Mutating a minibinder against a Triticinae expansin

The binder covered a patch of a Triticinae expansin made mostly of loops, with a small contribution from strands. This surface offered a tryptophan, a neighbouring tyrosine and phenylalanine, and several polar side chains. Nothing was measured in a lab: the structures and the effect of every change were computed.

Target sequence: MRFTINGNDYFELVTVANVGGSGVVSQMWIKGSKTNWMVMSRNWGASWQSNAYLNGQSLSFKVQTDDGRVVMADNVAPSNWWFGGTYTSWQQF

Starting binder sequence: DNLPRVVELVKQLLTFLAQVYAVLKRHGASEEVLEKIKNYYDKFAEIAGDRELVLKNAEEFIKVVEKLDIPEELRDFIVMMLKDFIDYLRQ

The two are predicted to dock like this:
């Protein structure tokens, strides 16, 4: 599963590609290395949004598909991640 | 072009505007700025079923955002998101 992180210092906009199973993402969560799990919001462009400040933290994602299955990609983005970066996890449905 | 699609897209816009409000409040934006965001939030909620009014008000809101006293990076991001919303709604 691939995660592309866009946005700025105020928002993370995350797209996920290569989603197995049903392929339809119904919910996402984001976690920084210094935070708890936070729910993300879907936008009109198939991106998922967070308004937390996460710069300098490694990032983890949970992905739920519309059949209710959940996969966790732990620390998939390193602490030096930056906007425009794409990070790959071996985790899959 | 159909009512459930337009309403769904506007709900996503309202969620985005709620996040914008929270970010601006957290970063000390003036009450005047916060009120403008809230007024457009309420307007979009009121007109959610009217595609043409949503488009017109989104274009007007871009002009308001361009003049807001907020960090340039955030202003540019909000404008970009609104332009993308308009393009998506027009499809």
């Amino acid at each position: 599963m691939r995660f592309t992180i866009n946005g700025n210092d105020y928002f993370e906009l995350v797209t996920v590609a290569n989603v197995g199973g049903s392929g339809v993402v119904s919910q996402m969560w984001i976690k920084g290395s210094k935070t708890n799990w936070m729910v993300m919001s879907r936008n009109w462009g198939a991106s998922w949004q967070s308004n937390a400040y996460l710069n300098g933290q490694s990032l983890s994602f949970k992905v739920q598909t519309d059949d209710g299955r959940v996969v966790m990609a732990d620390n998939v983005a390193p602490s030096n991640w930056w906007f425009g970066g794409t990070y790959t996890s071996w985790q899959q449905f | 072009d159909n009512l459930p699609r337009v309403v769904e897209l506007v709900k996503q816009l309202l969620t985005f505007l709620a996040q914008v409000y929270a970010v601006l409040k957290r970063h000390g934006a003036s009450e005047e700025v916060l009120e403008k965001i809230k007024n457009y939030y309420d307007k979009f909620a009121e007109i959610a079923g009217d595609r043409e009014l949503v488009l017109k008000n989104a274009e007007e809101f871009i002009k308001v955002v361009e003049k807001l006293d907020i960090p340039e990076e955030l202003r540019d991001f909000i404008v970009m998101m609104l332009k993308d919303f308009i393009d998506y709604l027009r499809q």

The 91-residue binder met the target with helices 1 and 4. Its Leu9, Gln12, Leu13, Phe16, Met81, Phe85 and Tyr88 gathered around target Trp44. Binder Val23 and Leu74 lay against target Tyr10 and Phe11, while Phe77 reached target Asn8, Phe11 and Leu13. Binder Gln19 hydrogen-bonded to target Ser41 and Gln49, and binder Arg26 to the backbone of target Asn51. Each mutant was built from the best design so far, and every mutation below refers to the binder.

The first mutant combined Phe16 to Tyr, Leu74 to Trp and Phe77 to Ser. It was predicted to perform far worse than the starting design, and no reliable complex emerged. All three original side chains had touched target Phe11. An added hydroxyl, a much bulkier ring and the loss of a ring could each have disturbed that hydrophobic cluster.

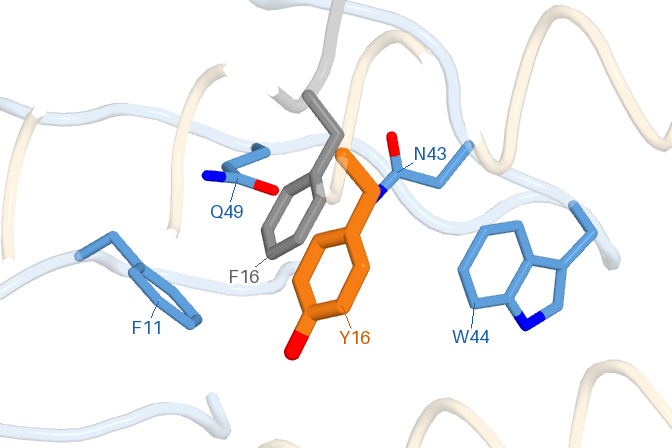
Phe16 to Tyr near target Phe11, Asn43, Trp44 and Gln49, with the old side chain gray, the new one orange and target residues blue. Dashes in these pictures mark polar contacts in a single prediction; some don't hold up in repeat predictions, and the text doesn't count them.

With Phe16 to Tyr, Gln19 to Lys and Pro71 to Thr, the predicted strength of binding shrank sharply, leaving the binder's position uncertain. Lysine may have been unable to replace the hydrogen bonds of Gln19, and threonine removed a rigid loop residue that had rested on target Tyr10. Tyr16 was common to both mutants so far, but was never tested alone.

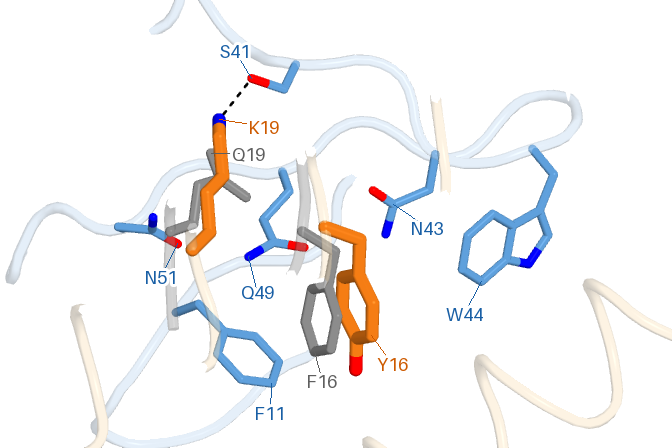
Gln19 to Lys and Phe16 to Tyr near target Phe11, Ser41, Trp44 and Gln49.

The binder was next modified by Gln19 to Asn, Leu74 to Ala and Phe85 to Val, and its predicted affinity fell steeply. No dependable arrangement was found. Each mutation shortened a contacting side chain, so the binder probably lost reach toward target Gln49, Tyr10 and Trp44 at once.

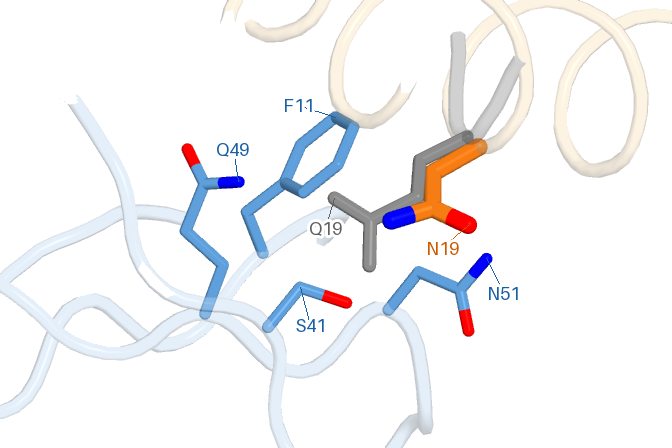
Gln19 to Asn, overlaid on the earlier pose, with target Phe11, Ser41, Gln49 and Asn51.

Relative to the starting design, Ala45 to Asp in helix 2 and Leu68 to Met in a loop made the predicted interaction neither stronger nor weaker. Neither position consistently touched the target before or after, which fits the lack of effect. The mutations were not kept.

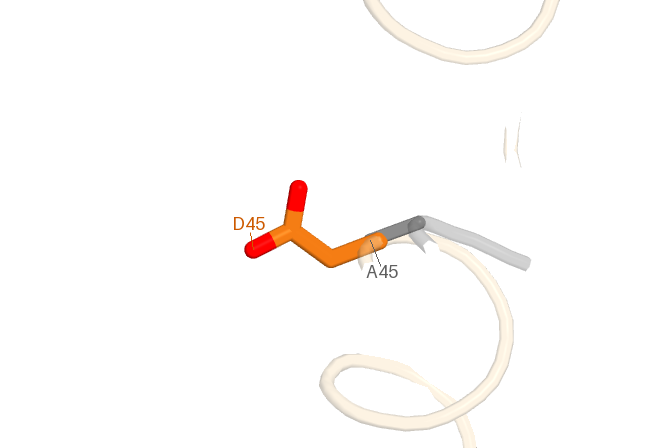
Ala45 to Asp, with no target residue near enough to draw.

Under Val20 to Ala and Leu74 to Met, the modelled interface became weaker. Val20 had grazed target Phe11, but alanine did not, and Met74 held target Tyr10 while letting go of Phe11. Binder Phe16 and Gln19 also lost Phe11, and Leu9 lost target Trp44. New contacts with target Asn8, Gln49 and Asn51 apparently did not make up for uncovering the phenylalanine ring.

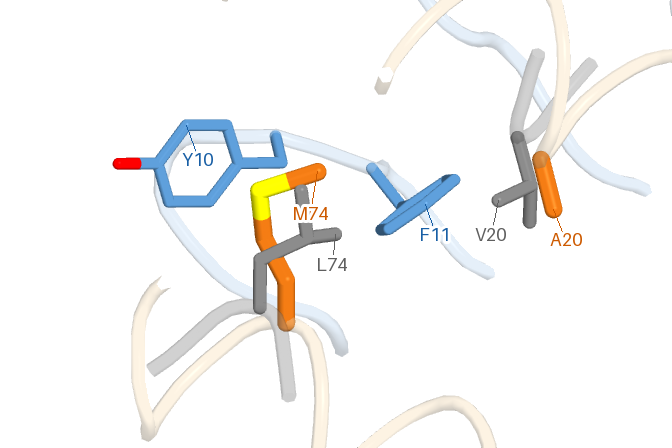
Leu74 to Met and Val20 to Ala beside target Tyr10 and Phe11.

A mutant carrying Leu13 to Pro, Arg26 to Gln and Phe85 to Ile was predicted to perform far worse, with no trustworthy placement on the target. Proline lacks the backbone NH that a helix needs, so it may have distorted helix 1 beside target Trp44. The other mutations removed an aromatic partner of Trp44 and the arginine that had reached the target Asn51 backbone.

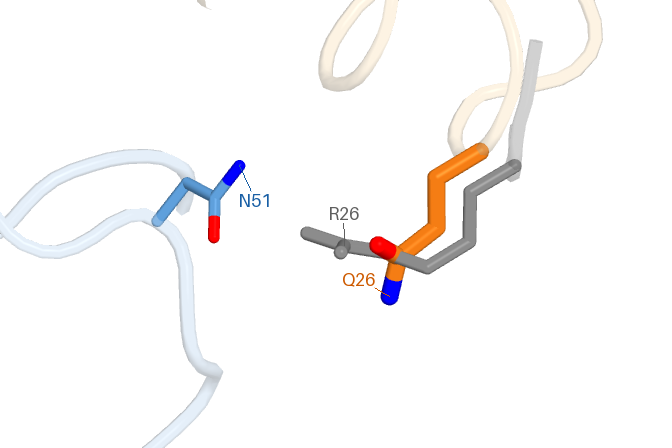
Arg26 to Gln, overlaid on the earlier pose, with target Asn51.

For Leu13 to Met, Ala22 to Tyr and Asp84 to Glu, the computed strength of binding decreased. Met13 still lay against target Trp44 and Glu84 still only brushed it, while Tyr22 lost alanine's faint touch on target Asn51. Binder Met81 and Gln19 gained contacts, but Leu9 left Trp44, and Phe16 and Gln19 left target Phe11. Those same losses had accompanied Val20 to Ala with Leu74 to Met, suggesting that covering these rings mattered.

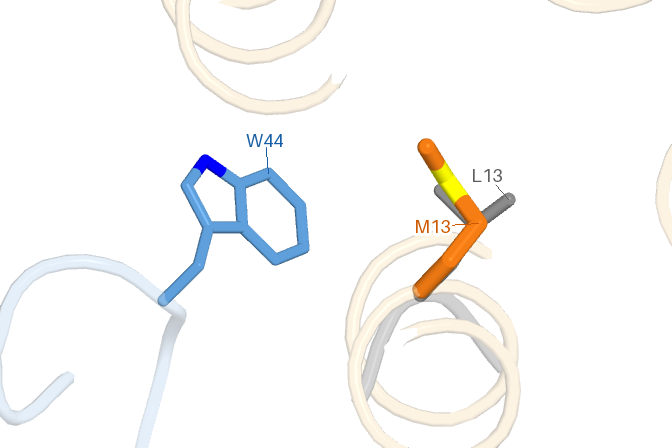
Leu13 to Met beside target Trp44.

Through Gln12 to Leu and Phe85 to Tyr, the binder's predicted affinity rose. Leu12 gave up glutamine's hydrogen bond to the target Trp44 backbone, but lay along target Arg42 as well as Asn43 and Trp44. Tyr85 kept a ring against Trp44, and binder Glu8 formed a salt bridge with Arg42. The added nonpolar contact and charge pairing plausibly outweighed the losses, which also included binder Leu13's contact with Trp44 and Gln19's bond to target Ser41. Both mutations were carried forward.

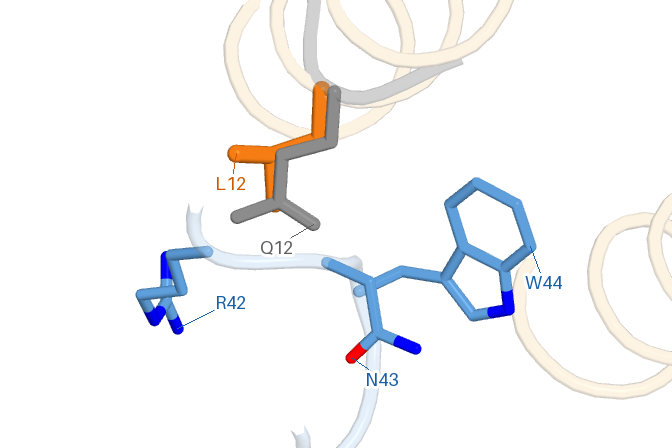
Gln12 to Leu with target Arg42, Asn43 and Trp44.

Compared with this new best design, Phe16 to Lys and Tyr85 to Arg made the predicted interaction far weaker, and the complex could not be modelled with confidence. Both rings had flanked target Trp44. Positive side chains can interact favorably with a tryptophan face, but burying them costs hydration, and here they probably replaced the rings poorly.

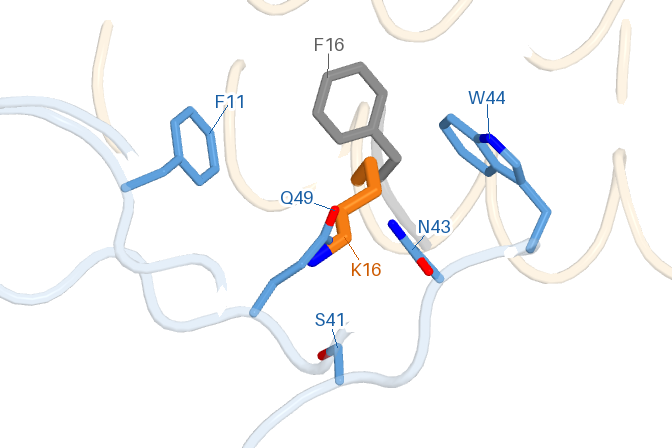
Phe16 to Lys, overlaid on the earlier pose, with target Phe11, Asn43, Trp44 and Gln49.

Under Gln19 to Leu, Ala22 to Glu and Ile47 to Val, the modelled interface became stronger. Leu19 retained target Phe11, exchanged the hydrogen bond to target Gln49 for close packing, and added contact with target Asn51, including a backbone hydrogen bond. Glu22 only skimmed Asn51, Val47 stayed away from the target, and binder Leu12 slipped off target Arg42. Leucine's broader contact seems the likeliest explanation, although it was not isolated. All three mutations were kept.

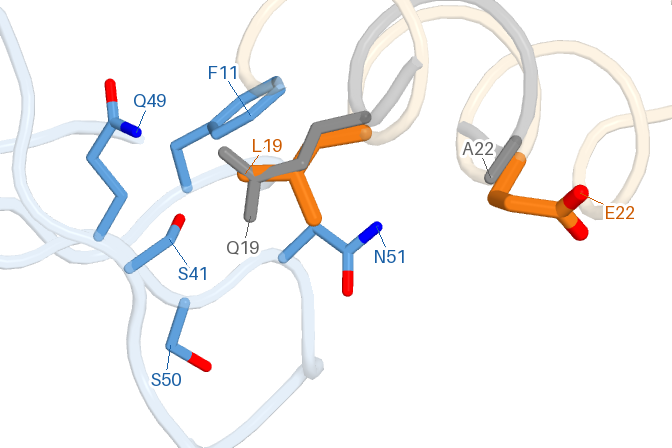
Gln19 to Leu and Ala22 to Glu near target Phe11, Gln49 and Asn51.

The mutant with His27 to Glu, Met81 to Gln and Asp84 to Glu was predicted to perform better than the best design so far. Glu27 stayed against target Tyr10, Gln81 kept target Trp44 but lost target Leu13, and Glu84 gave up a hydrogen bond that Asp84 had by then formed with Trp44. These changes hardly explain a gain, though binder Val20 did settle against target Phe11. Glu84 had also appeared in a weaker mutant, so its own contribution was unclear. All three were carried forward.

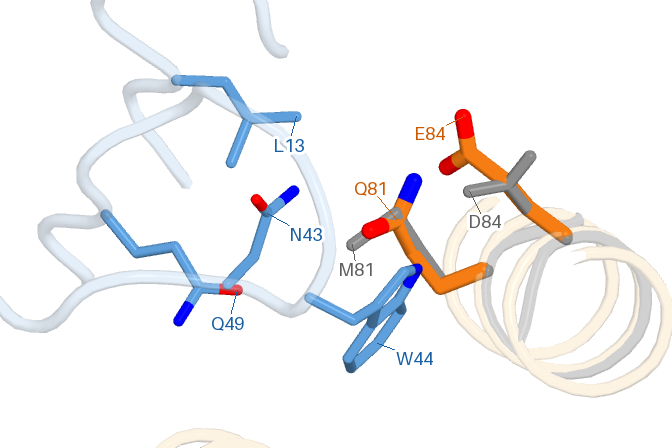
Met81 to Gln and Asp84 to Glu near target Leu13, Asn43, Trp44 and Gln49.

With Asp42 to Asn and Leu68 to Met, the expected strength of binding dropped greatly, and no convincing complex remained. Neither residue had been in regular contact with the target, so the contacts offer no explanation. Met68 had been tolerated earlier, which casts suspicion on Asn42 in helix 2, though the surrounding sequence had since changed.

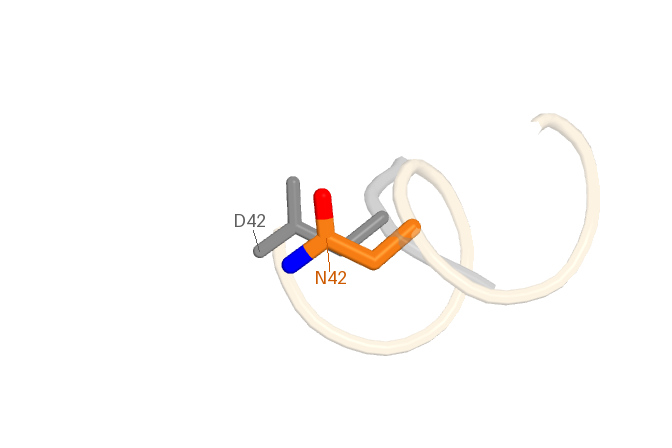
Asp42 to Asn, with no target residue close enough to show.

When the binder received Val33 to Thr, Glu35 to Asn and Leu89 to Val, its predicted affinity fell a long way and its placement became unreliable. These positions in helices 2 and 4 had no lasting target contact. All three replacements favor helices less than the originals, so an effect on the binder's own fold is possible.

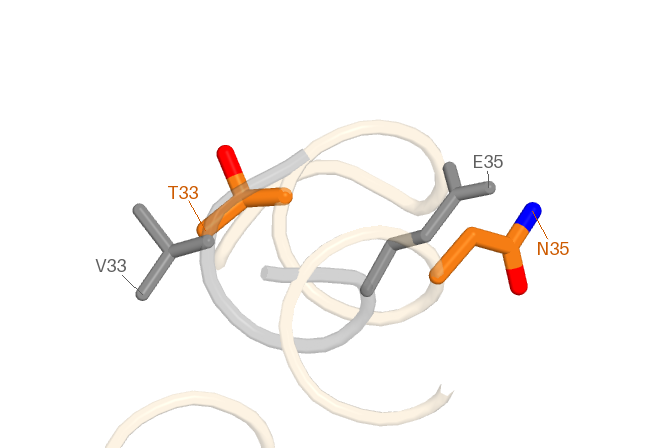
Val33 to Thr and Glu35 to Asn, overlaid on the earlier pose, with no target residue in range.

Relative to the best design so far, Asp1 to Ser and Phe61 to Leu made the predicted interaction much weaker. Both sites stayed off the target, and the only contact lost was between binder Val20 and target Phe11. Shrinking Phe61 in helix 3 might have altered the support behind the binding helices, but the contacts alone do not account for so large a drop.

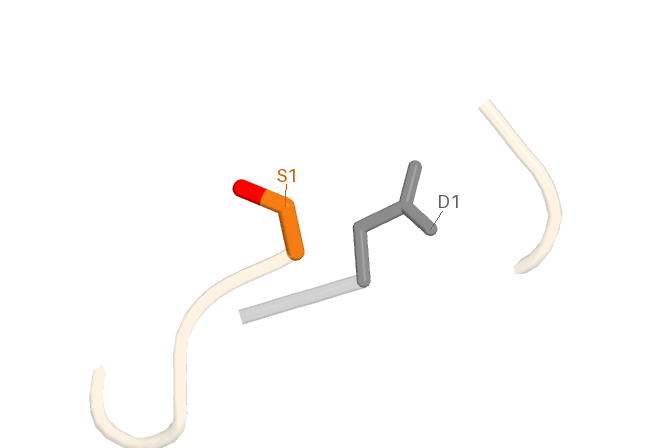
Asp1 to Ser, with no target residue near enough to appear.

Under Leu12 to Val, Glu27 to Ala and Leu74 to Met, the modelled interface became far weaker, with no well-defined pose. In the best design so far, Leu12 touched target Arg42 and Trp44, while Glu27 and Leu74 lay against target Tyr10. Shorter side chains at 12 and 27 may have loosened both ends of the interface, and Met74 had already featured in a weaker mutant.

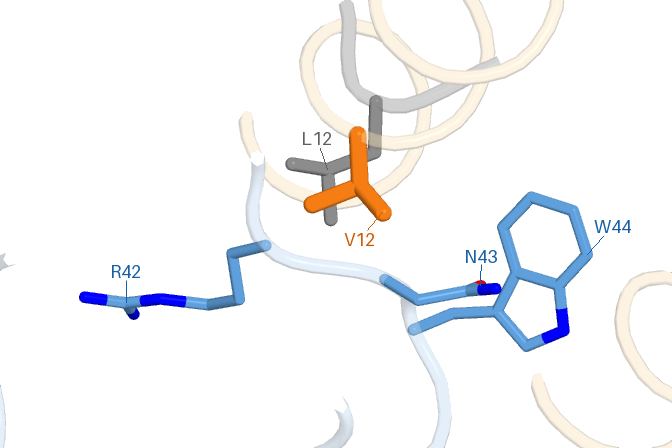
Leu12 to Val with target Arg42, Asn43 and Trp44.

The combination of Val20 to Ser, Glu73 to Arg and Phe77 to Met was predicted to perform far worse, and yielded no credible complex. Glu73 had sat close to the like charge of target Asp9, so arginine could have been electrostatically favorable. Any such benefit may have been overwhelmed by changing Val20 and Phe77, both hydrophobic partners of target Phe11.

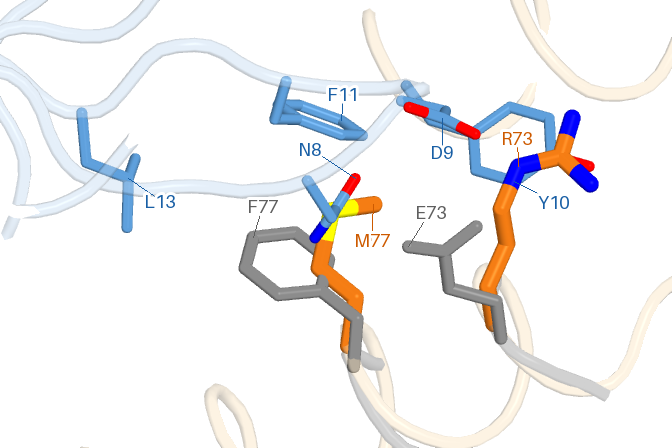
Glu73 to Arg and Phe77 to Met, overlaid on the earlier pose, with target Asn8, Asp9, Tyr10, Phe11 and Leu13.

For Leu9 to Met, Glu27 to Arg and Glu84 to Lys, the computed strength of binding shrank severely, and the docking was uncertain. Leu9 had pressed against target Trp44, Glu27 had rested on target Tyr10, and Glu84 had lain at the fringe of Trp44. Either the two charge reversals or the more flexible methionine could have been responsible.

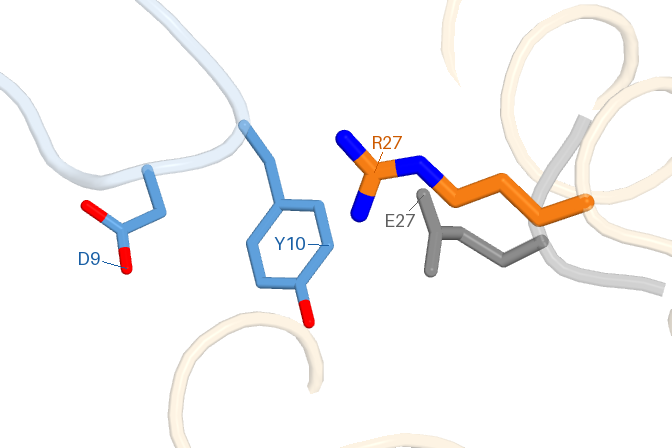
Glu27 to Arg, overlaid on the earlier pose, with target Asp9 and Tyr10.

The binder was then altered by Leu19 to Ile, Glu22 to Asp and Glu27 to Asp, and its predicted affinity plunged, with no secure fit to the target. These mutations preserved chemical character but changed shape. Isoleucine branches closer to the backbone and may not have fitted among target Phe11, Gln49 and Asn51. The shorter aspartates may have missed target Tyr10 and the hydrogen bond that Glu22 now made to Asn51.

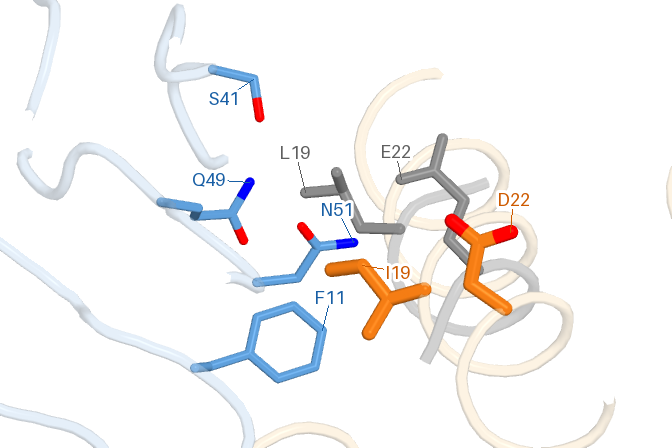
Leu19 to Ile and Glu22 to Asp, overlaid on the earlier pose, with target Phe11, Ser41, Gln49 and Asn51.

Against the best design so far, Glu73 to Gly, Tyr85 to Leu and Tyr88 to Gln made the predicted interaction far weaker, and no pose could be trusted. Glycine removed the charge near target Asp9, but also a side chain that had touched target Asn8, Asp9 and Tyr10. The other mutations took away two rings around target Trp44, one of which, Tyr88, had also hydrogen-bonded to its backbone. Losing so much contact probably outweighed any relief of repulsion.

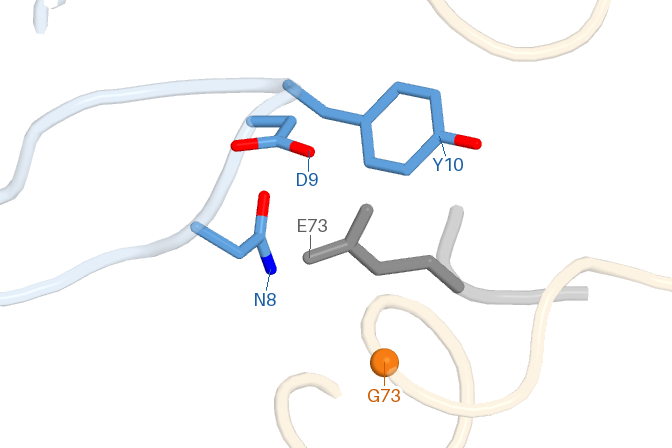
Glu73 to Gly near target Asn8, Asp9 and Tyr10.

The best design overall carried Gln12 to Leu, Gln19 to Leu, Ala22 to Glu, His27 to Glu, Ile47 to Val, Met81 to Gln, Asp84 to Glu and Phe85 to Tyr. It was predicted to bind far better than the starting design, and its interface was modelled with confidence.

Final binder sequence: DNLPRVVELVKLLLTFLALVYEVLKREGASEEVLEKIKNYYDKFAEVAGDRELVLKNAEEFIKVVEKLDIPEELRDFIVMQLKEYIDYLRQ

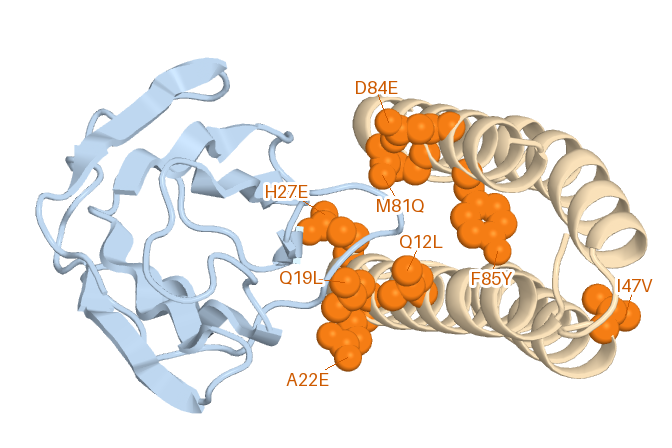
The whole final complex, with the target pale blue, the binder pale orange and side chains that differ from the start as orange spheres.

The predictions favored a binder that covered both aromatic regions of this target. Around target Trp44, they favored leucines at binder positions 9 and 12 and rings at 16, 85 and 88, with glutamine tolerated at 81. Around target Tyr10 and Phe11, they favored nonpolar side chains of the right shape: Leu19, Val20, Val23, Pro71, Leu74 and Phe77. Polar contacts completed the edges, with binder Glu8 pairing with target Arg42, Glu22 and Arg26 hydrogen-bonding to target Asn51, and Glu27 reaching target Tyr10.

The predictions disfavored mutants that shortened these side chains, placed positive charges in the aromatic clusters or put proline in helix 1, and even changes away from the interface could be costly. Because mutations always came in groups, these preferences are inferences, best supported for keeping target Trp44 and Phe11 closely covered.